# A helical minibinder against the Gemmobacter anti-sigma factor antagonist

The starting design was a 65-residue minibinder that laid two helices across a largely helical face of its target, the anti-sigma factor antagonist from Gemmobacter.

Target sequence: MHFATHILNGITFVTPDAARLDASTAPALREMLVGCLDAGAQSVVLDLTGVTFLDSSALGALIAAAKRAGRNGPFAVCGVQPAVARLFALTHMDRVFTVHPSKAEALARSTA

Starting binder sequence: SEEEEELRRELKKIFKEAYEELKNPEKYGLSENEVEFLKEIARILREAIREPGGDEEVDEMLDEL

The predicted pose of the binder on its target:
């Protein structure tokens, strides 16, 4: 499992190279996100644009990142596809971390 | 930090909402697959909420499921 990371305007964007995030990828996902936050990244955004499937193990990784970042903390997601959006609604994840409609929206929020 | 504590409290609120939905899945229109998914999420939330010494209220609620 590979993650592309790019820092743009002080935001660390993390982009998975797979369409599925599941139990086989969740540990690496958790380590990447929490690692960025532990290193002091001012803002970490997981780019889910290419992700069409996300299971409970992967949600657990996102929850771990959100817990490390804290309420209103520097962790968000962007580019959520409809199937993943439905899972976020079912599990109330919009109350755990910020969800931006696009990478452009995530950038606009951080630079204002 | 205070922000981490606030998120933990929010996670506990989400856990309690999942607990209520799991007690009455037909009321919330949950399929069998959605029930099992929410049970998995409830277990994950319990671990994320956990402090040293555990959380007795959350543990008791999860045991009822």
């Amino acid at each position: 499992m590979h993650f592309a990371t790019h820092i743009l305007n002080g935001i660390t964007f993390v982009t998975p190279d797979a369409a599925r995030l599941d139990a086989s990828t969740a540990p690496a996902l958790r380590e990447m996100l929490v690692g960025c936050l532990d290193a002091g990244a001012q803002s970490v955004v997981l780019d889910l644009t290419g992700v069409t499937f996300l299971d409970s193990s992967a949600l657990g990784a996102l929850i771990a990142a959100a817990k490390r970042a804290g309420r209103n903390g520097p962790f968000a997601v962007c580019g959520v596809q409809p199937a993943v959006a439905r899972l976020f609604a079912l599990t109330h994840m919009d109350r755990v971390f910020t969800v931006h409609p696009s990478k452009a929206e995530a950038l606009a929020r951080s630079t204002a | 930090s205070e922000e981490e504590e606030e998120l933990r409290r929010e996670l506990k609120k989400i856990f309690k909402e999942a607990y209520e939905e799991l007690k009455n899945p037909e009321k919330y229109g949950l399929s069998e697959n959605e029930v099992e998914f929410l049970k998995e999420i409830a277990r994950i939330l319990r671990e994320a909420i956990r402090e040293p010494g555990g959380d007795e209220e959350v543990d008791e609620m999860l045991d009822e499921l």

On the binder's first helix, Leu7, Leu11 and Ile14 covered a strip of the target that included Ile63, Ala66, His92 and Val96, flanked by glutamates that met the target's Arg71, His92 and Arg95. On the second helix, Phe37, Ile41 and Ile44 gathered around the target's Ser56. Throughout, residues numbered 48 or lower are the binder's, and higher numbers are the target's. All structures and binding outcomes were computational estimates, and none was measured.

## The hydrophobic faces of the two helices

The variant with methionine in place of Leu7 and phenylalanine in place of Leu11 was predicted to enhance affinity. Met7 kept leucine's contacts with the target's Ala66, Gly70 and Arg71 but left Lys67 and Val96. Phe11 covered both of those while staying on Ile63. The pair may have fitted this strip more closely, though neither substitution could be credited alone. Both were carried forward in the incumbent, the best design so far.

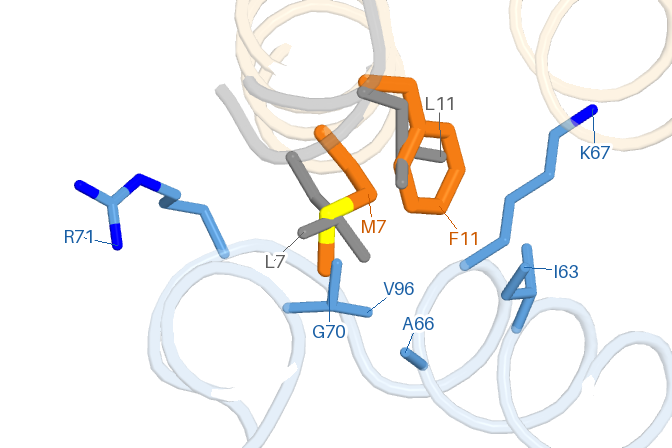
Methionine in place of Leu7 and phenylalanine in place of Leu11 near the target's Ile63, Lys67 and Val96, with old side chains gray, new ones orange and target residues blue. Each close-up shows one of several predicted models, with close polar atoms joined by dashes; only those that persist from model to model count as bonds in the text.

With glutamine in place of Phe37, the computed result was a loss of binding relative to the incumbent. The ring had lain against the target's Asp55, Ser56, Leu59, Leu87 and Thr91, whereas glutamine reached only Leu90. A smaller polar side chain probably left this partly hydrophobic pocket unfilled, and Phe37 stayed.

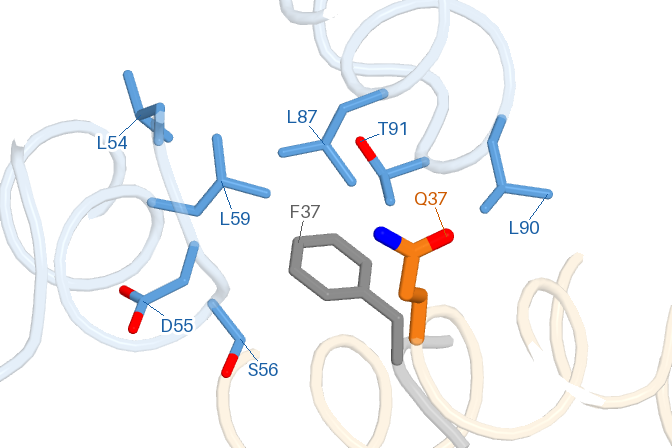
Glutamine in place of Phe37, with the target's Leu59, Leu87, Leu90 and Thr91.

## The polar borders

Set against the incumbent, the variant with arginine in place of Glu4 was superior in predicted binding. Glutamate had only grazed the target's Lys67. Arginine lay along Arg68 and hydrogen-bonded to its backbone, which apparently outweighed having two positive charges close together. Arg4 was carried forward.

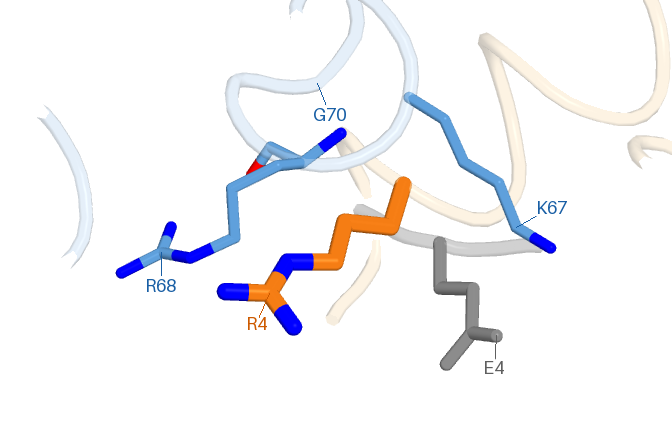
Arginine in place of Glu4, with the target's Lys67, Arg68 and Gly70.

Serine in place of Glu17 was modelled as lowering affinity. A salt bridge to the target's Arg95 gave way to a hydrogen bond with His92. The short neutral side chain seemed a poor exchange for the charge pair, so Glu17 was retained.

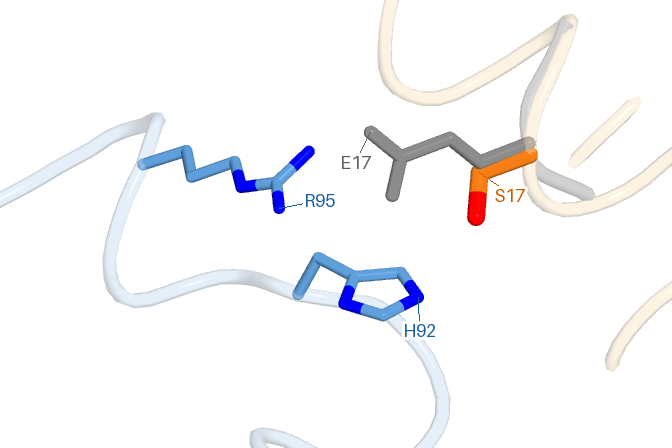
Serine in place of Glu17, with the target's His92 and Arg95.

For glycine in place of Glu3 with methionine in place of Arg8, predicted binding was roughly at parity with the incumbent. Gly3 kept the backbone hydrogen bond to the target's Arg71 but lost contact with Gly70. Met8 rested against Lys67, where arginine had brought a like charge. Relief of that repulsion may have offset lost packing, and neither substitution was adopted.

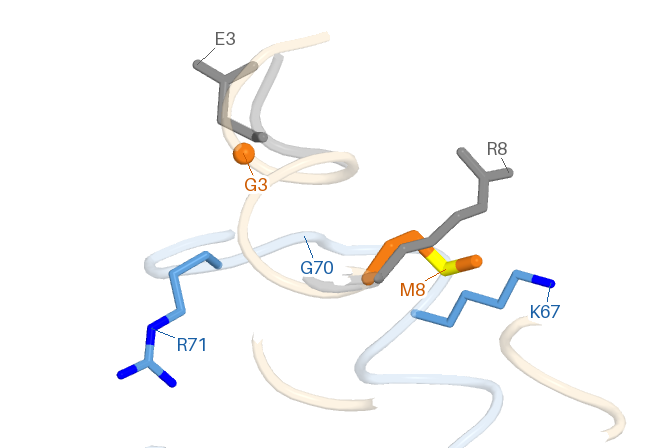
Glycine in place of Glu3 and methionine in place of Arg8, with the target's Lys67, Gly70 and Arg71.

The variant with glutamine in place of Glu3 and arginine in place of Glu34 was far inferior to the incumbent in computed binding. The binder docked differently: Gln3 had no stable partner, and position 34 moved from the target's Leu90 to a hydrogen bond with the backbone of Lys67. A less acidic binder may have suited this basic surface poorly, but the rearrangement obscured each substitution's role.

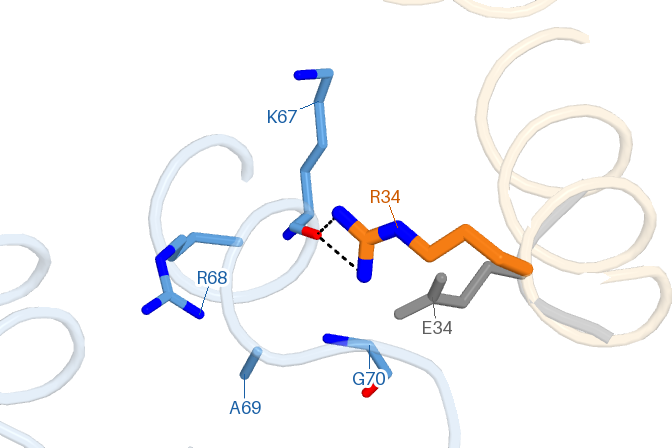
Arginine in place of Glu34 near the target's Lys67 and Arg68, with the earlier binder superimposed on the new pose.

Arginine in place of both Glu17 and Leu38 was predicted to lower affinity sharply. Arg17 touched the target's His92 but put a positive charge beside Arg95, where the salt bridge had been. Arg38 gave up leucine's packing on Thr91 and only brushed Leu90, while the binder's Glu21 lost its hydrogen bond to His92. Repulsion and poorer packing plausibly both contributed, and the incumbent stood.

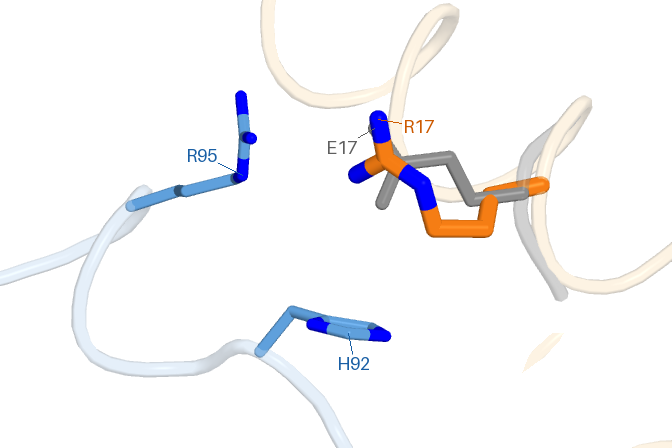
Arginine in place of Glu17, with the target's His92 and Arg95.

## The first helix and the Leu90 edge of the target

Leucine in place of Glu3 gave a loss in modelled binding relative to the incumbent. The backbone hydrogen bond to the target's Arg71 survived, but contact with Gly70 did not. Removing an acid near a basic patch may have mattered. Glycine had done the same without a net penalty, although it came with a second substitution.

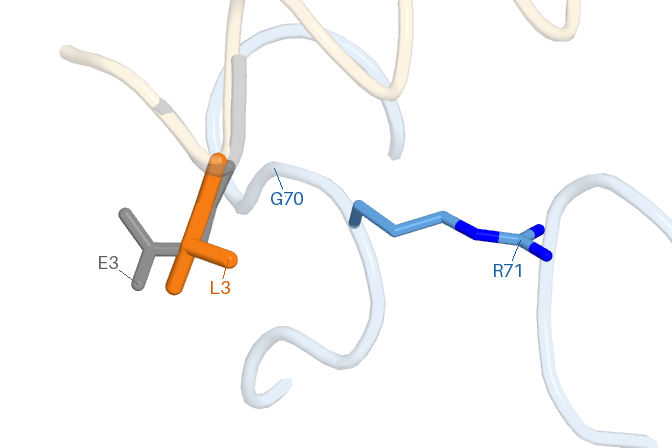
Leucine in place of Glu3, with the target's Gly70 and Arg71.

Compared with the incumbent, the variant with glutamate in place of Arg4 and alanine in place of Ile14 was about indistinguishable in predicted binding. Glu4 lost the hold on the target's Arg68. Ala14 only skimmed the surface around His92, where isoleucine had packed against both His92 and Arg95. New contacts from the binder's Glu17 to His92 and Leu45 to Met93 may have compensated, but did not clearly explain the tie. Arg4 and Ile14 stayed.

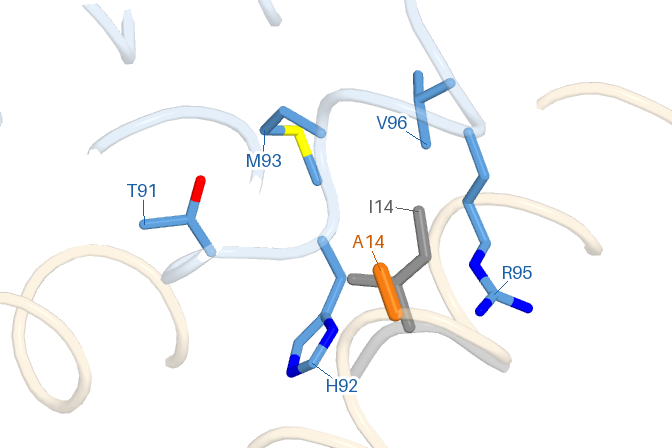
Alanine in place of Ile14, with the target's His92, Met93, Arg95 and Val96.

Proline in place of Glu3, together with phenylalanine in place of Glu34, was computed to be strongly affinity-lowering. Pro3 kept the backbone bond to the target's Arg71 but left Gly70. Phe34 added Thr91 to the existing Leu90 contact, while the binder's Leu38 came off Thr91 and Arg4 stopped packing against Arg68. The ring may simply have displaced a neighbour, at the price of an acidic side chain.

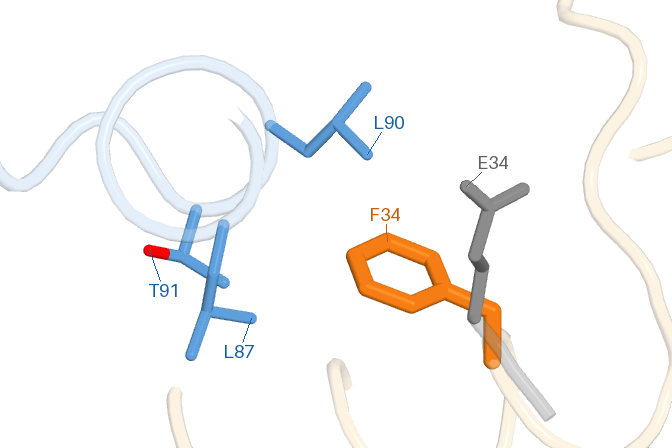
Phenylalanine in place of Glu34, with the target's Leu87, Leu90 and Thr91.

With tryptophan in place of Glu6, the result was a large predicted loss of binding. Both side chains lay against the target's Arg71, but with tryptophan there, the binder's Glu10 no longer did. Arg4 also lost its hydrogen bond and packing with Arg68. The bulky neutral ring probably disturbed this polar network and removed a favourable charge, so Glu6 was kept.

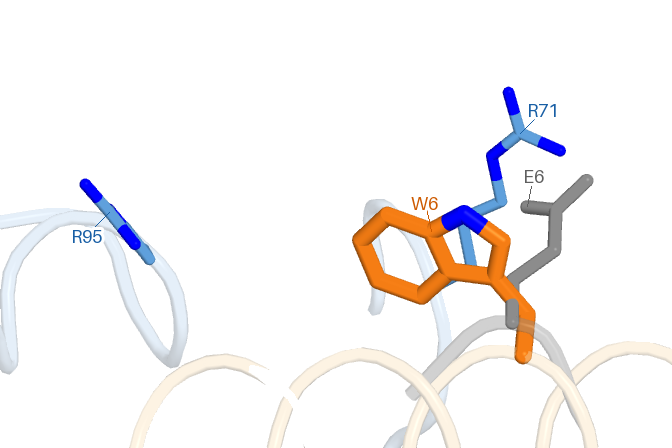
Tryptophan in place of Glu6, with the target's Arg71 and Arg95.

## The rims and the aromatic pocket

The variant with tyrosine in place of Arg4 and aspartate in place of Ala48 fell far below the incumbent in modelled binding. Asp48 formed a salt bridge with the target's Lys67, where alanine had offered a backbone hydrogen bond. Tyr4, however, found no lasting contact, and the binder's Glu3 detached from Gly70 and Arg71. The new charge pair apparently could not make up for loosening the start of the first helix.

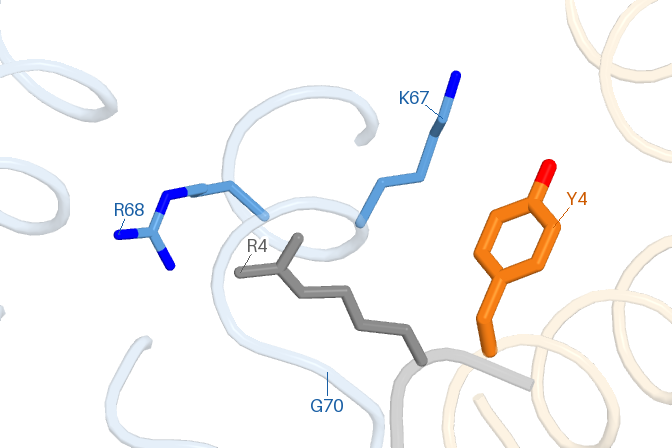
Tyrosine in place of Arg4, with the target's Lys67, Arg68 and Gly70.

Leucine in place of Glu21 with tryptophan in place of Phe37 was predicted to reduce affinity greatly. Leu21 could not keep the hydrogen bond to the target's His92 and scarcely reached Leu90. Trp37 occupied much the same pocket as phenylalanine, but the binder's Leu38 lost contact with Thr91. The missing polar bond, crowding by the larger ring, or both could have been responsible.

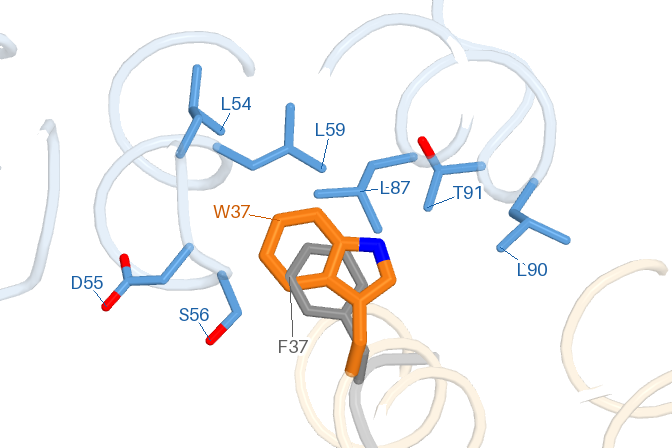
Tryptophan in place of Phe37, with the target's Asp55, Ser56, Leu59, Leu87 and Thr91.

For lysine in place of Glu6 with phenylalanine in place of Glu34, computed binding showed a large loss relative to the incumbent. The glutamates had rested on the target's Arg71 and Leu90, respectively. The variant could not be placed reliably, so it offered no contacts to interpret. Repulsion between Lys6 and Arg71 was one possibility, and the incumbent was unchanged.

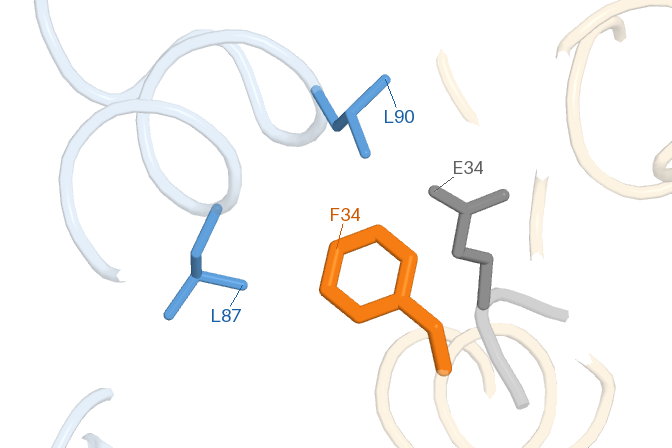
Phenylalanine in place of Glu34, with the target's Leu87 and Leu90.

## Along the middle of the first helix

Set against the incumbent, the variant with leucine in place of Phe11 and tyrosine in place of Ala18 had superior predicted binding. Leu11 stayed on the target's Ile63 and Val96 while releasing Lys67. Ala18 had made no stable contact, but tyrosine reached Thr91 and His92 and hydrogen-bonded to the Thr91 backbone. That added reach was a plausible source of the gain, although the substitutions were not tested separately. Both were carried forward.

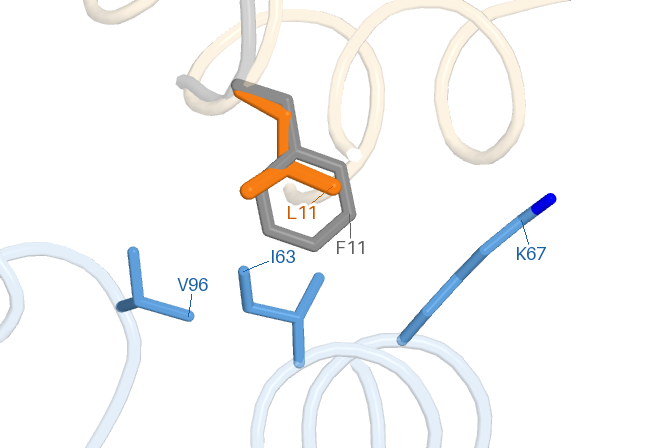
Leucine in place of Phe11, with the target's Ile63, Lys67 and Val96.

Tyrosine in place of both Met7 and Lys13 was modelled as strongly affinity-lowering. Tyr7 gained packing and a backbone hydrogen bond at the target's Lys67 but left Gly70 and Val96. Tyr13 settled against Arg95, which lysine had hardly reached. Meanwhile, the binder's Glu3 and Arg4 lost their hydrogen bonds to the target backbone, suggesting that added bulk had shifted this end of the helix. Neither substitution was kept.

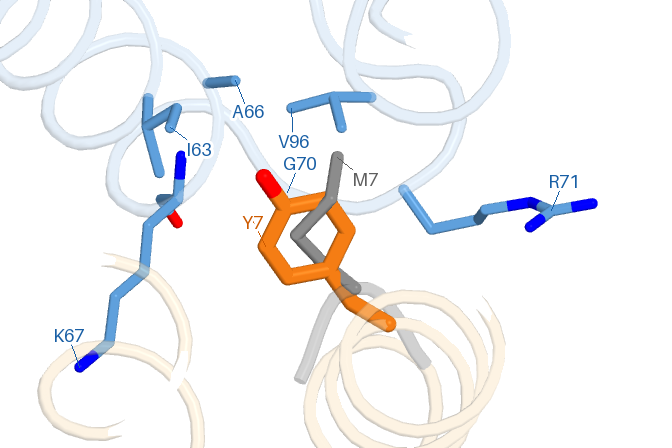
Tyrosine in place of Met7, with the target's Ala66, Lys67, Gly70, Arg71 and Val96.

## The whole interface

The best design overall carried arginine in place of Glu4, methionine in place of Leu7 and tyrosine in place of Ala18, with position 11 back at its original leucine. It was predicted to bind far better than the starting design, and its interface was modelled with confidence.

Final binder sequence: SEEREEMRRELKKIFKEYYEELKNPEKYGLSENEVEFLKEIARILREAIREPGGDEEVDEMLDEL

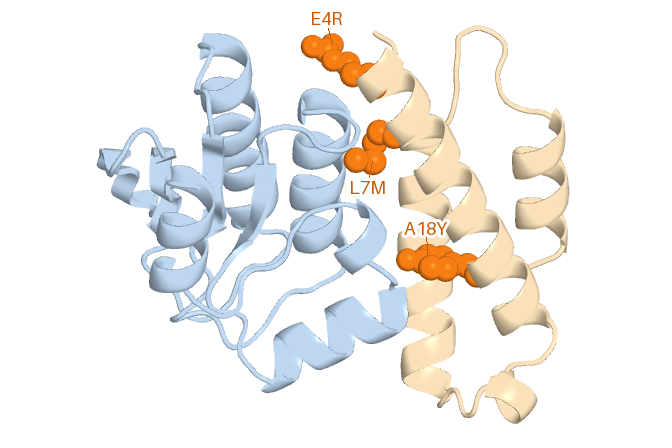
The final complex, with the target pale blue, the binder pale orange and the side chains that differ from the start as orange spheres.

The predictions favoured a hydrophobic centre. On the first helix, this meant flexible Met7 by the target's Ala66 and Val96, and a nonpolar residue at position 11 over Ile63. On the second, it meant Phe37 in the pocket by Leu59 and Leu87, supported by Leu38, Ile41 and Ile44. They also favoured side chains long enough to hydrogen-bond to the target backbone: Arg4 at Arg68 and, in combination with Leu11, Tyr18 at Thr91.

Around that centre, the predictions favoured glutamates at binder positions 3, 6, 17 and 21, facing the target's Arg71, Arg95 and His92, and at position 34 beside Leu90. The evidence for positions 21 and 34 came only from paired substitutions. They disfavoured removing or reversing these charges, putting glutamine in the aromatic pocket, and adding bulky rings near the start of the first helix, where such variants lost existing hydrogen bonds to the target backbone.